Researcher: The target is a 2Fe-2S iron-sulfur cluster binding domain-containing protein from Eubacteriales: MNDYRITDGATGEAFLCHSDENLLAAMRRSGKGPIKTGCFGGGCGVCKVRISDGRYHVFKKMSRAHISPEEEEQSIVLACCVKPLSNITLIKA

The starting antibody Fv, numbered sequentially along each chain, is: VH: EVQLVESGGGLVQPGGSLRLSCAASGFTISKSRMHWVRQAPGKGLEWVASILLPSGKTSYADSVKGRFTISADTSKNTAYLQMNSLRAEDTAVYYCARREVRDDDGIVDPNKNHLYWGQGTLVTVSS VL: DIQMTQSPSSLSASVGDRVTITCRASQSIFKSLAWYQQKPGKAPKLLIYSATRLKSGVPSRFSGSRSGTDFTLTISSLQPEDFATYYCQQDWTGILTFGQGTKVEIK

This is the structural model for those sequences.
Amino acid sequence: MNDYRITDGATGEAFLCHSDENLLAAMRRSGKGPIKTGCFGGGCGVCKVRISDGRYHVFKKMSRAHISPEEEEQSIVLACCVKPLSNITLIKA
Amino acid sequence: EVQLVESGGGLVQPGGSLRLSCAASGFTISKSRMHWVRQAPGKGLEWVASILLPSGKTSYADSVKGRFTISADTSKNTAYLQMNSLRAEDTAVYYCARREVRDDDGIVDPNKNHLYWGQGTLVTVSS
Amino acid sequence: DIQMTQSPSSLSASVGDRVTITCRASQSIFKSLAWYQQKPGKAPKLLIYSATRLKSGVPSRFSGSRSGTDFTLTISSLQPEDFATYYCQQDWTGILTFGQGTKVEIK
């Protein structure tokens, strides 16, 4: 099991995320990262982030009501739907 | 092997039209953002147009809006640039470039998130 | 629109020299910057992506750095094959914007 360092690209703040943990869960556990309000269950667009660096897995299908094809191409994702495969830099979208 | 091969360049008079093709092999363009980028002789690189597949959404540089049209035919695995009302300042080598949009397994890898380029085709617009 | 201001437009250097090329973005693009090398008659070749990451197969003498909206390409010890034109490129907005280019010539 690997831990990856997740960095908020706007602030430089960093926290750890397990390889089998989604990015939102890691932010909530650490109390760090760009998501300022709660997002539970992954059904809302509040946990939208852009991943500016790093390899990741979209393990849960993201609703087109929240993530357009253009946004997905630019690595804009719902943090609850994504697990890290490397160290990640992300920004609130 | 991944390849992009541009064709259709040549000599054309001002006000004329030309259609460039970008034939892809070794991958399908159906999940790609395709770009045309040009370089006038002795000058820098200038982005011209993009198409995002499969949605078909297009974007154009201001210098070509209304004159150029980017399109794609996924059954022929080919992108196109239709150039109308050509001007002397359109003289350039035209490159096709591709960015992979997504992976079937839901994995996004930054080593695959950069542009792949063709070798270019020369368009000369002169009397 | 994002403008990329690249400097210098040209420089002369000798084999073994350390070479530094800079780009400044007109607004934040975070790490969405690539560096390319281009030789006459050839398509641009990717060197650095995500501001700092070396493309596989590119020699380690090439490096990229970022400070805010300022980006730097460094060649630590210039080799004969490195005489070329270099471009920075942003794609933060989904369209491409290139710097003006820097021609690196033999002194």
């Amino acid at each position: 099991m690997n831990d990856y360092r997740i960095t908020d690209g706007a602030t430089g703040e960093a926290f750890l995320c397990h390889s089998d943990e989604n990015l939102l869960a890691a932010m909530r556990r650490s109390g760090k990262g760009p998501i300022k309000t709660g997002c539970f269950g992954g059904g809302c667009g509040v946990c939208k982030v852009r991943i500016s660096d790093g390899r990741y897995h979209v393990f849960k299908k993201m609703s087109r009501a929240h993530i357009s094809p253009e946004e997905e191409e630019q690595s804009i994702v719902l943090a609850c739907c994504v697990k890290p495969l490397s160290n990640i830099t992300l920004i609130k979208a | 092997e991944v390849q992009l091969v541009e064709s259709g360049g040549g000599l054309v008079q001002p006000g004329g039209s030309l259609r460039l093709s970008c034939a892809a092999s070794g991958f399908t363009i159906s999940k790609s953002r395709m770009h045309w980028v040009r370089q006038a002789p002795g000058k820098g690189l200038e982005w011209v147009a993009s198409i995002l597949l499969p949605s078909g959404k297009t974007s154009y540089a201001d210098s070509v809006k209304g004159r150029f049209t980017i399109s794609a035919d996924t059954s022929k695995n080919t992108a196109y640039l239709q150039m109308n009302s050509l001007r002397a300042e359109d003289t350039a080598v035209y490159y096709c470039a591709r960015r992979e949009v997504r992976d079937d397994d839901g994995i996004v890898d930054p080593n695959k998130n950069h542009l792949y380029w063709g070798q270019g085709t020369l368009v000369t617009v002169s009397s | 629109d994002i403008q990329m201001t690249q400097s210098p437009s040209s420089l002369s250097a000798s084999v073994g020299d350390r070479v530094t090329i800079t780009c400044r973005a007109s607004q934040s693009i975070f790490k969405s910057l690539a560096w390319y090398q281009q030789k006459p008659g050839k398509a641009p070749k990717l060197l650095i992506y995500s501001a700092t990451r070396l493309k596989s197969g590119v020699p380690s003498r090439f490096s990229g750095s970022r400070s805010g909206t300022d980006f730097t390409l460094t060649i630590s010890s210039l080799q004969p094959e490195d005489f070329a034109t270099y471009y920075c490129q942003q794609d933060w907005t989904g369209i491409l914007t290139f710097g003006q280019g820097t021609k690196v010539e033999i002194k």

Modeller: All structures and binding effects here are computed, and none has been tested experimentally.

Researcher: Is the light Gly94→Asn variant a stronger binder?

Modeller: Yes, it is predicted to be stronger, and it carries forward. In CDR-L3, glycine grazes target Gln74, while asparagine also brushes Glu73. A polar side chain may suit this polar helix, but the contacts hardly explain the gain, especially as heavy Arg99 loses its salt bridge to Glu73.

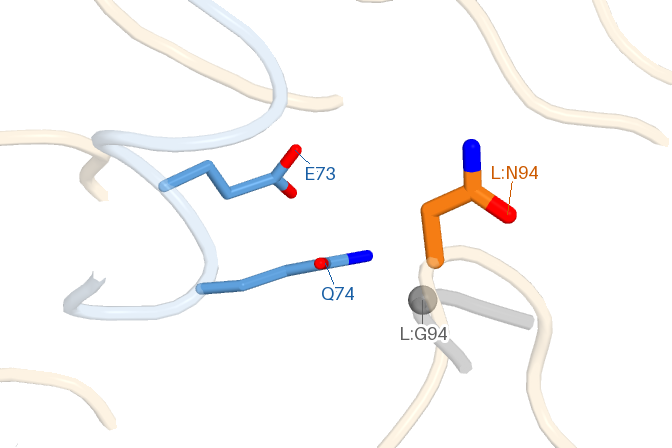
Light Gly94→Asn beside Glu73 and Gln74, with the old side chain gray, the new one orange and target residues blue. Dashes in these pictures mark polar contacts in a single prediction; a bond that most other predictions lack is treated as absent in the text.

Researcher: Suppose heavy Leu52→Ile were present. Would binding be poorer?

Modeller: Yes, far poorer in the prediction. This CDR-H2 leucine rests against target Pro69 and Glu70, whereas isoleucine meets Glu70 and Glu73. Branching nearer the backbone may keep it from covering the proline.

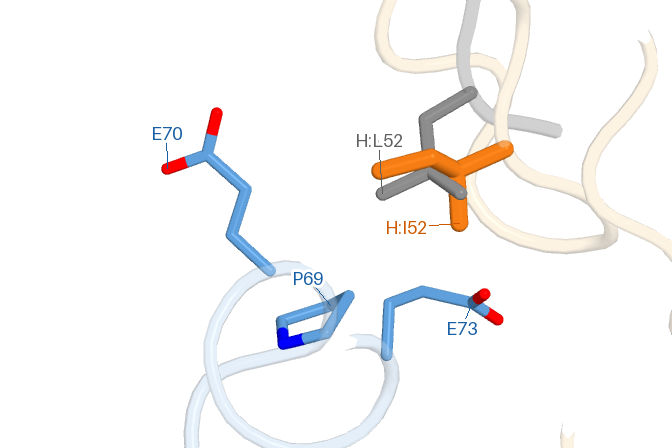
Heavy Leu52→Ile with target Pro69, Glu70 and Glu73.

Researcher: Evaluate the effect of heavy Gly106→Glu + Ile107→Phe on affinity.

Modeller: Predicted affinity falls sharply. In CDR-H3, Gly106 makes a backbone hydrogen bond with target Val58, and Ile107 lies against His57 and Leu85. The variant cannot be placed reliably, and neither replacement can be singled out.

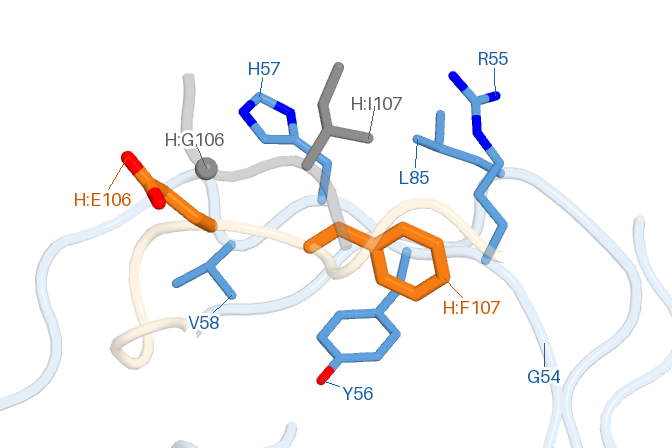
Heavy Gly106→Glu + Ile107→Phe laid onto the earlier pose, near target His57, Val58 and Leu85.

Researcher: Does heavy Ile107→Leu give a stronger binder?

Modeller: No, a weaker one is predicted. Leucine keeps target His57 but loses Leu85, and heavy Asp109 loses its salt bridge to target Arg55. Shape seems to matter here beyond hydrophobicity.

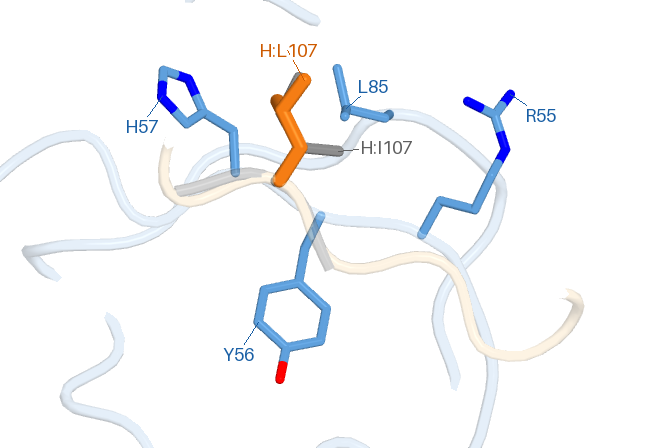
Heavy Ile107→Leu with target Arg55, His57 and Leu85.

Researcher: Would heavy Gly106→Arg make it a poorer binder?

Modeller: No, a better one by prediction, and it joins Asn94 in the best design so far. The backbone bond to target Val58 persists. Heavy Pro110 gains packing against target Ile51, Asp53 and Tyr56, and heavy Arg102 is no longer close to the like-charged target Arg64. Although the Ile107 contact with His57 and the Asp109 salt bridge go, the loop may be better seated overall.

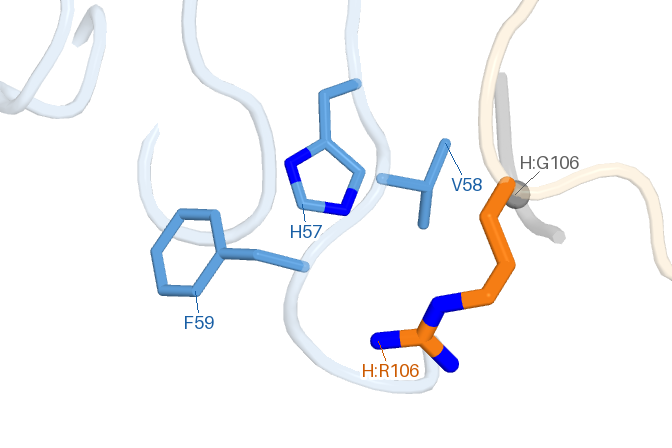
Heavy Gly106→Arg with target His57, Val58 and Phe59.

Researcher: What does heavy Arg33→Leu + Ile107→Gly do to affinity?

Modeller: Computed affinity drops steeply, and no dependable pose emerges. Arg33 in CDR-H1 forms a salt bridge with target Glu73, which leucine cannot do, and glycine has no side chain to offer target Leu85. Either loss could be responsible.

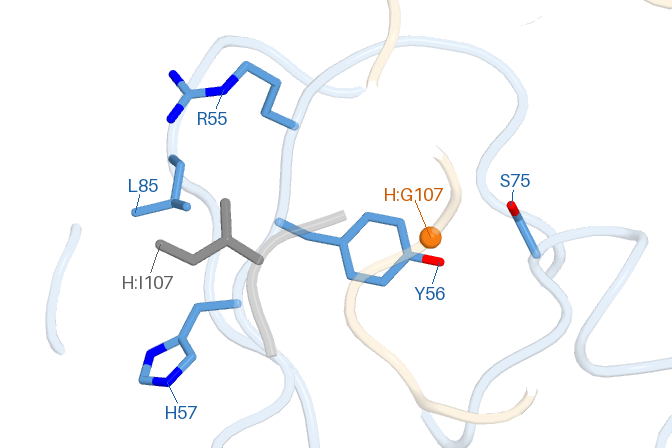
Heavy Ile107→Gly laid onto the earlier pose, near target Tyr56, His57 and Leu85.

Researcher: Is the light Trp92→Tyr variant stronger?

Modeller: No, it is predicted to be much weaker. This CDR-L3 tryptophan covers target Arg50, Ser52 and Ile91. Tyrosine keeps the backbone hydrogen bond and packing with Arg50 but loses the other two, so its smaller ring probably cannot span these strands.

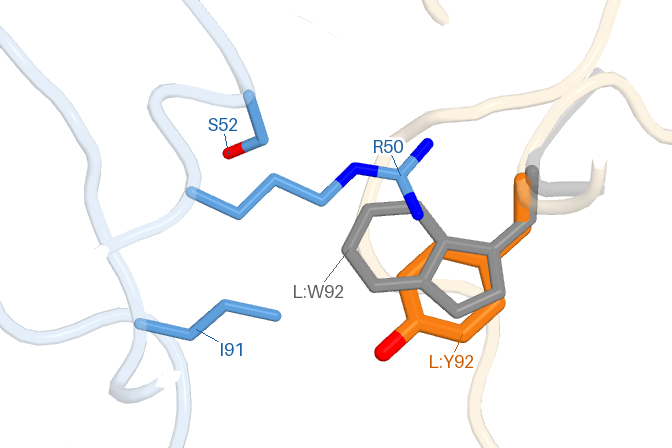
Light Trp92→Tyr with target Arg50, Ser52 and Ile91.

Researcher: Suppose light Trp92→Thr + Asn94→Tyr were present. Would binding suffer?

Modeller: Yes, severely in the model, which finds no trustworthy pose. Threonine removes the broad ring, and tyrosine displaces an asparagine that, in the best design so far, hydrogen-bonds to target Glu70 and Glu73. Their effects cannot be separated.

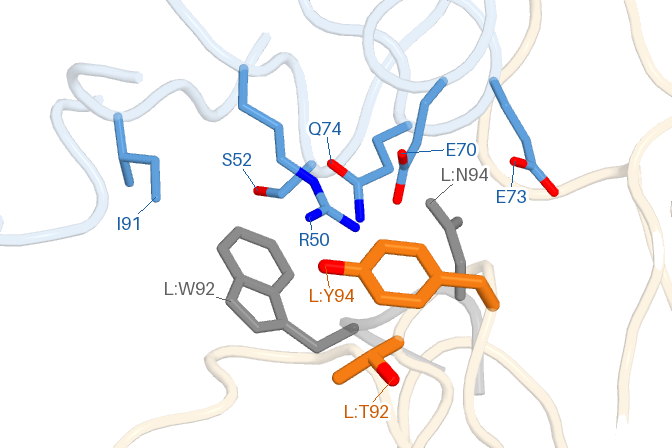
Light Trp92→Thr + Asn94→Tyr laid onto the earlier pose, near target Arg50, Glu70, Glu73 and Ile91.

Researcher: Evaluate heavy Asn111→Tyr + light Asp91→Tyr.

Modeller: Expected affinity decreases greatly. Asn111 in CDR-H3 hydrogen-bonds to target Asp53 and the Ser52 backbone, while its replacement finds no lasting contact. Light position 91 only skims target Arg50 either way. Heavy Pro110 also leaves target Ile51 and Asp53, suggesting that the added bulk unsettles the loop.

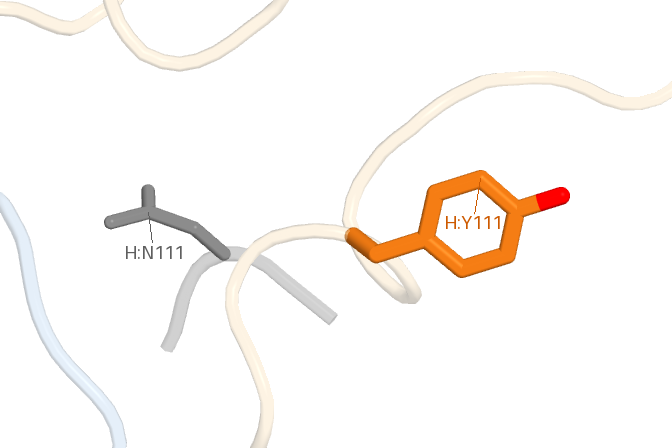
Heavy Asn111→Tyr, with the old binder laid onto the new pose and no target residue near enough to draw.

Researcher: Does heavy Arg99→Gln + light Asn94→Gly bind more strongly?

Modeller: No, far more weakly by prediction. Neither residue at heavy 99, in CDR-H3, holds a stable target contact. Glycine gives up the hydrogen bonds to target Glu70 and Glu73, and heavy Arg33 stops packing against Glu73. That fits the earlier preference for asparagine, though Gln99 may contribute.

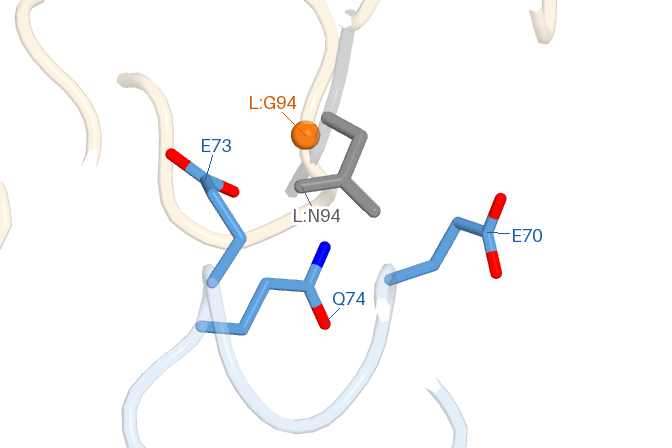
Light Asn94→Gly with target Glu70, Glu73 and Gln74.

Researcher: With heavy Leu52→Phe, would it be a poorer binder?

Modeller: No, it is predicted to be about as good, and leucine stays. The ring retains target Pro69 and Glu70 and adds Glu73, while heavy Val101 loses Glu73, perhaps an even trade. Unlike isoleucine, it still covers the proline.

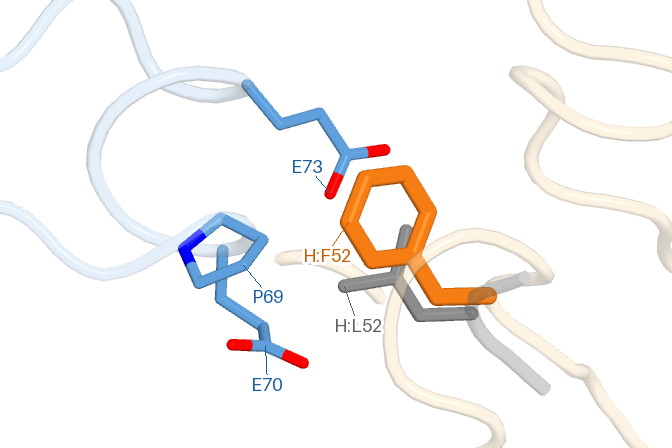
Heavy Leu52→Phe with target Pro69, Glu70 and Glu73.

Researcher: How does light Phe30→Leu affect affinity?

Modeller: Predicted affinity decreases. This CDR-L1 ring lies against target Gly9 and Ile91. Leucine keeps only Gly9, apparently lacking the reach to cover both.

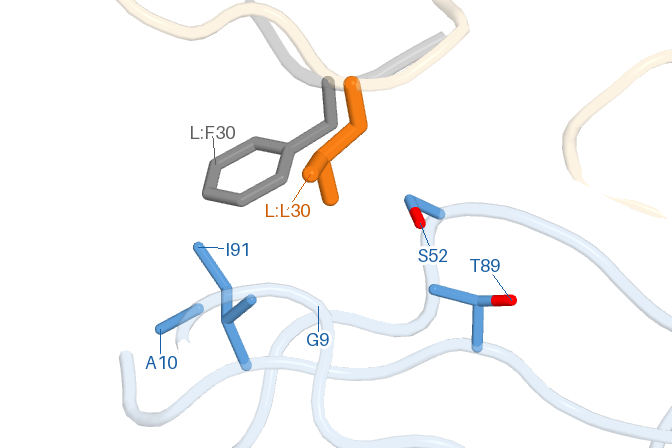
Light Phe30→Leu with target Gly9, Ser52 and Ile91.

Researcher: Is heavy Asp109→Ser + light Asn94→Ala a stronger binder?

Modeller: No, it is modelled as much weaker. Asp109 in CDR-H3 leans on target Arg55, whereas serine merely brushes Gly54 and Arg55. Alanine cannot make asparagine's hydrogen bonds to the target helix. Both losses plausibly matter, in unknown proportion.

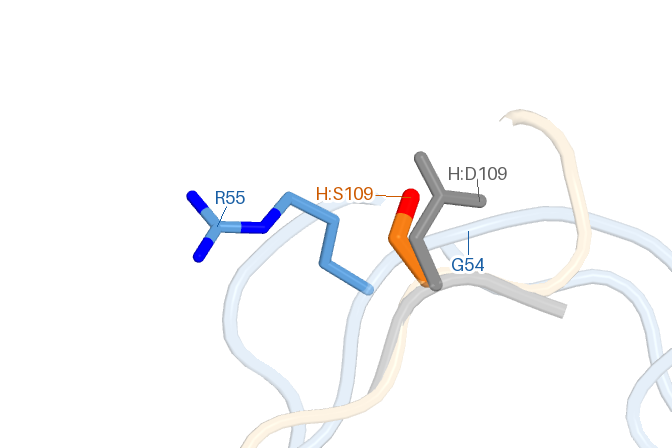
Heavy Asp109→Ser with target Gly54 and Arg55.

Researcher: Suppose heavy Leu52→Phe + light Ser32→Arg were present. Would binding be poorer?

Modeller: No, it is predicted to be better, and both replacements carry forward. Phe52 again covers target Pro69, Glu70 and Glu73. It is neutral alone, which points to Arg32 in CDR-L1, by itself or with Phe52. The contacts don't explain why: serine has no consistent target contact, and arginine sits near target Arg50, where repulsion would be expected.

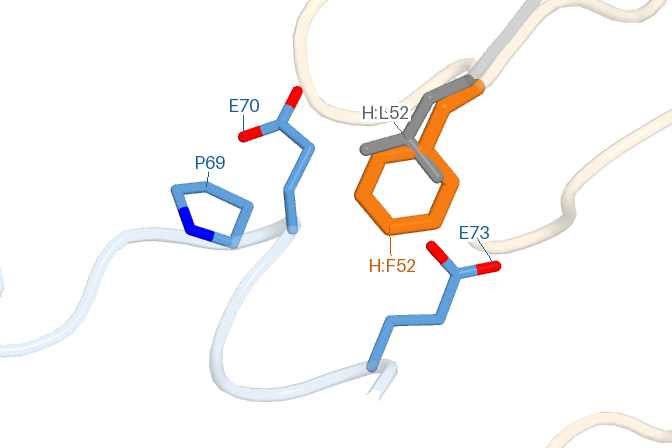
Heavy Leu52→Phe with target Pro69, Glu70 and Glu73.

Researcher: Evaluate the effect of heavy Asn111→Arg.

Modeller: Computed affinity decreases. Asparagine hydrogen-bonds to target Asp53, but arginine, despite its complementary charge, settles on no target residue. Heavy Asp109 regains its salt bridge to target Arg55, while heavy Pro110 loses Tyr56. As with tyrosine, a large side chain seems a poor fit.

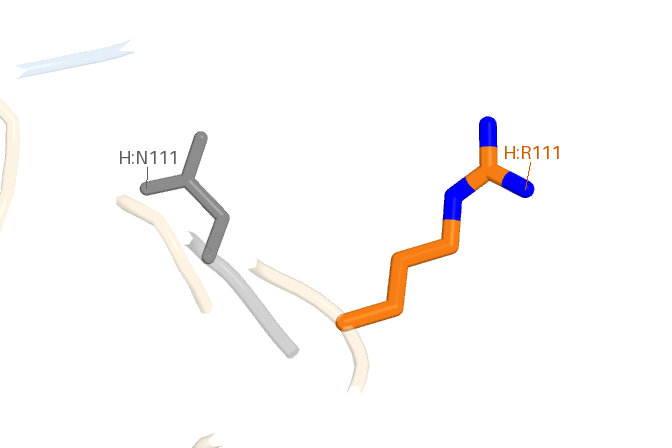
Heavy Asn111→Arg, with the old binder laid onto the new pose and no target residue near enough to draw.

Researcher: Is the heavy Ser55→Lys + light Phe30→Thr variant stronger?

Modeller: No, it is predicted to be far weaker. In CDR-H2, lysine swaps serine's hydrogen bond to target Glu70 for a salt bridge, while heavy Lys57 loses that glutamate. Threonine keeps target Ser52 but loses Gly9 and Ile91. That echoes leucine at light 30, though Lys55 may share responsibility.

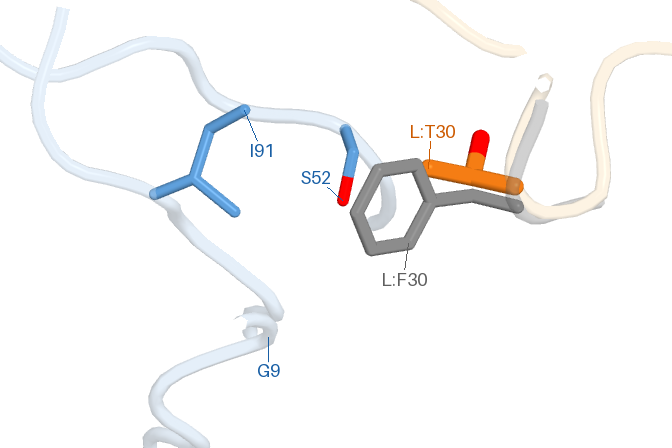
Light Phe30→Thr with target Gly9, Ser52 and Ile91.

Researcher: Which design is best overall?

Modeller: The one with heavy Leu52→Phe + Gly106→Arg and light Ser32→Arg + Gly94→Asn. It is predicted to bind far better than the start, with a confidently modelled interface: VH: EVQLVESGGGLVQPGGSLRLSCAASGFTISKSRMHWVRQAPGKGLEWVASIFLPSGKTSYADSVKGRFTISADTSKNTAYLQMNSLRAEDTAVYYCARREVRDDDRIVDPNKNHLYWGQGTLVTVSS VL: DIQMTQSPSSLSASVGDRVTITCRASQSIFKRLAWYQQKPGKAPKLLIYSATRLKSGVPSRFSGSRSGTDFTLTISSLQPEDFATYYCQQDWTNILTFGQGTKVEIK

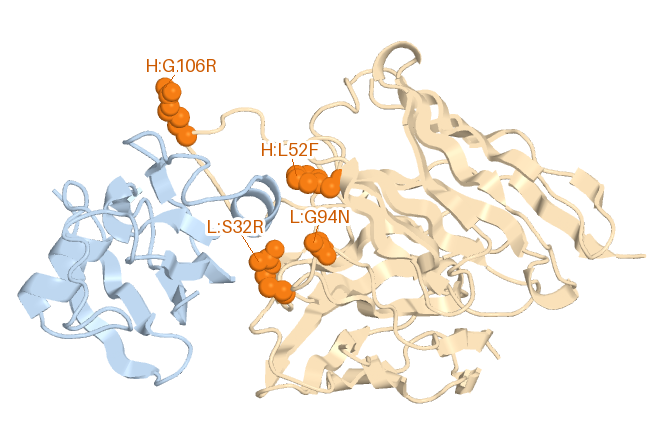
The final complex, with the target pale blue, the binder pale orange and changed side chains as orange spheres.

Researcher: What does this target want from a binder?

Modeller: The predictions favor large aromatics over target Ser52 and Ile91: tryptophan at light 92 and phenylalanine at light 30. At the acidic helix, they favor leucine or phenylalanine at heavy 52 covering Pro69, with heavy Arg33 pairing with Glu73 and heavy Ser55 and Lys57 meeting Glu70.

In CDR-H3, heavy Arg106 and Val108 make backbone bonds to target Val58 and Tyr56. The preferred side chains are isoleucine at heavy 107, against target Leu85, and a compact, polar asparagine at heavy 111, bonding to target Asp53. Light Asn94 and Arg32 are also favored, though the final contacts don't show why.

The predictions argue against shrinking the light-chain rings, interchanging leucine and isoleucine at heavy 52 or 107, and enlarging heavy 111. Charge matching alone is an unreliable guide here.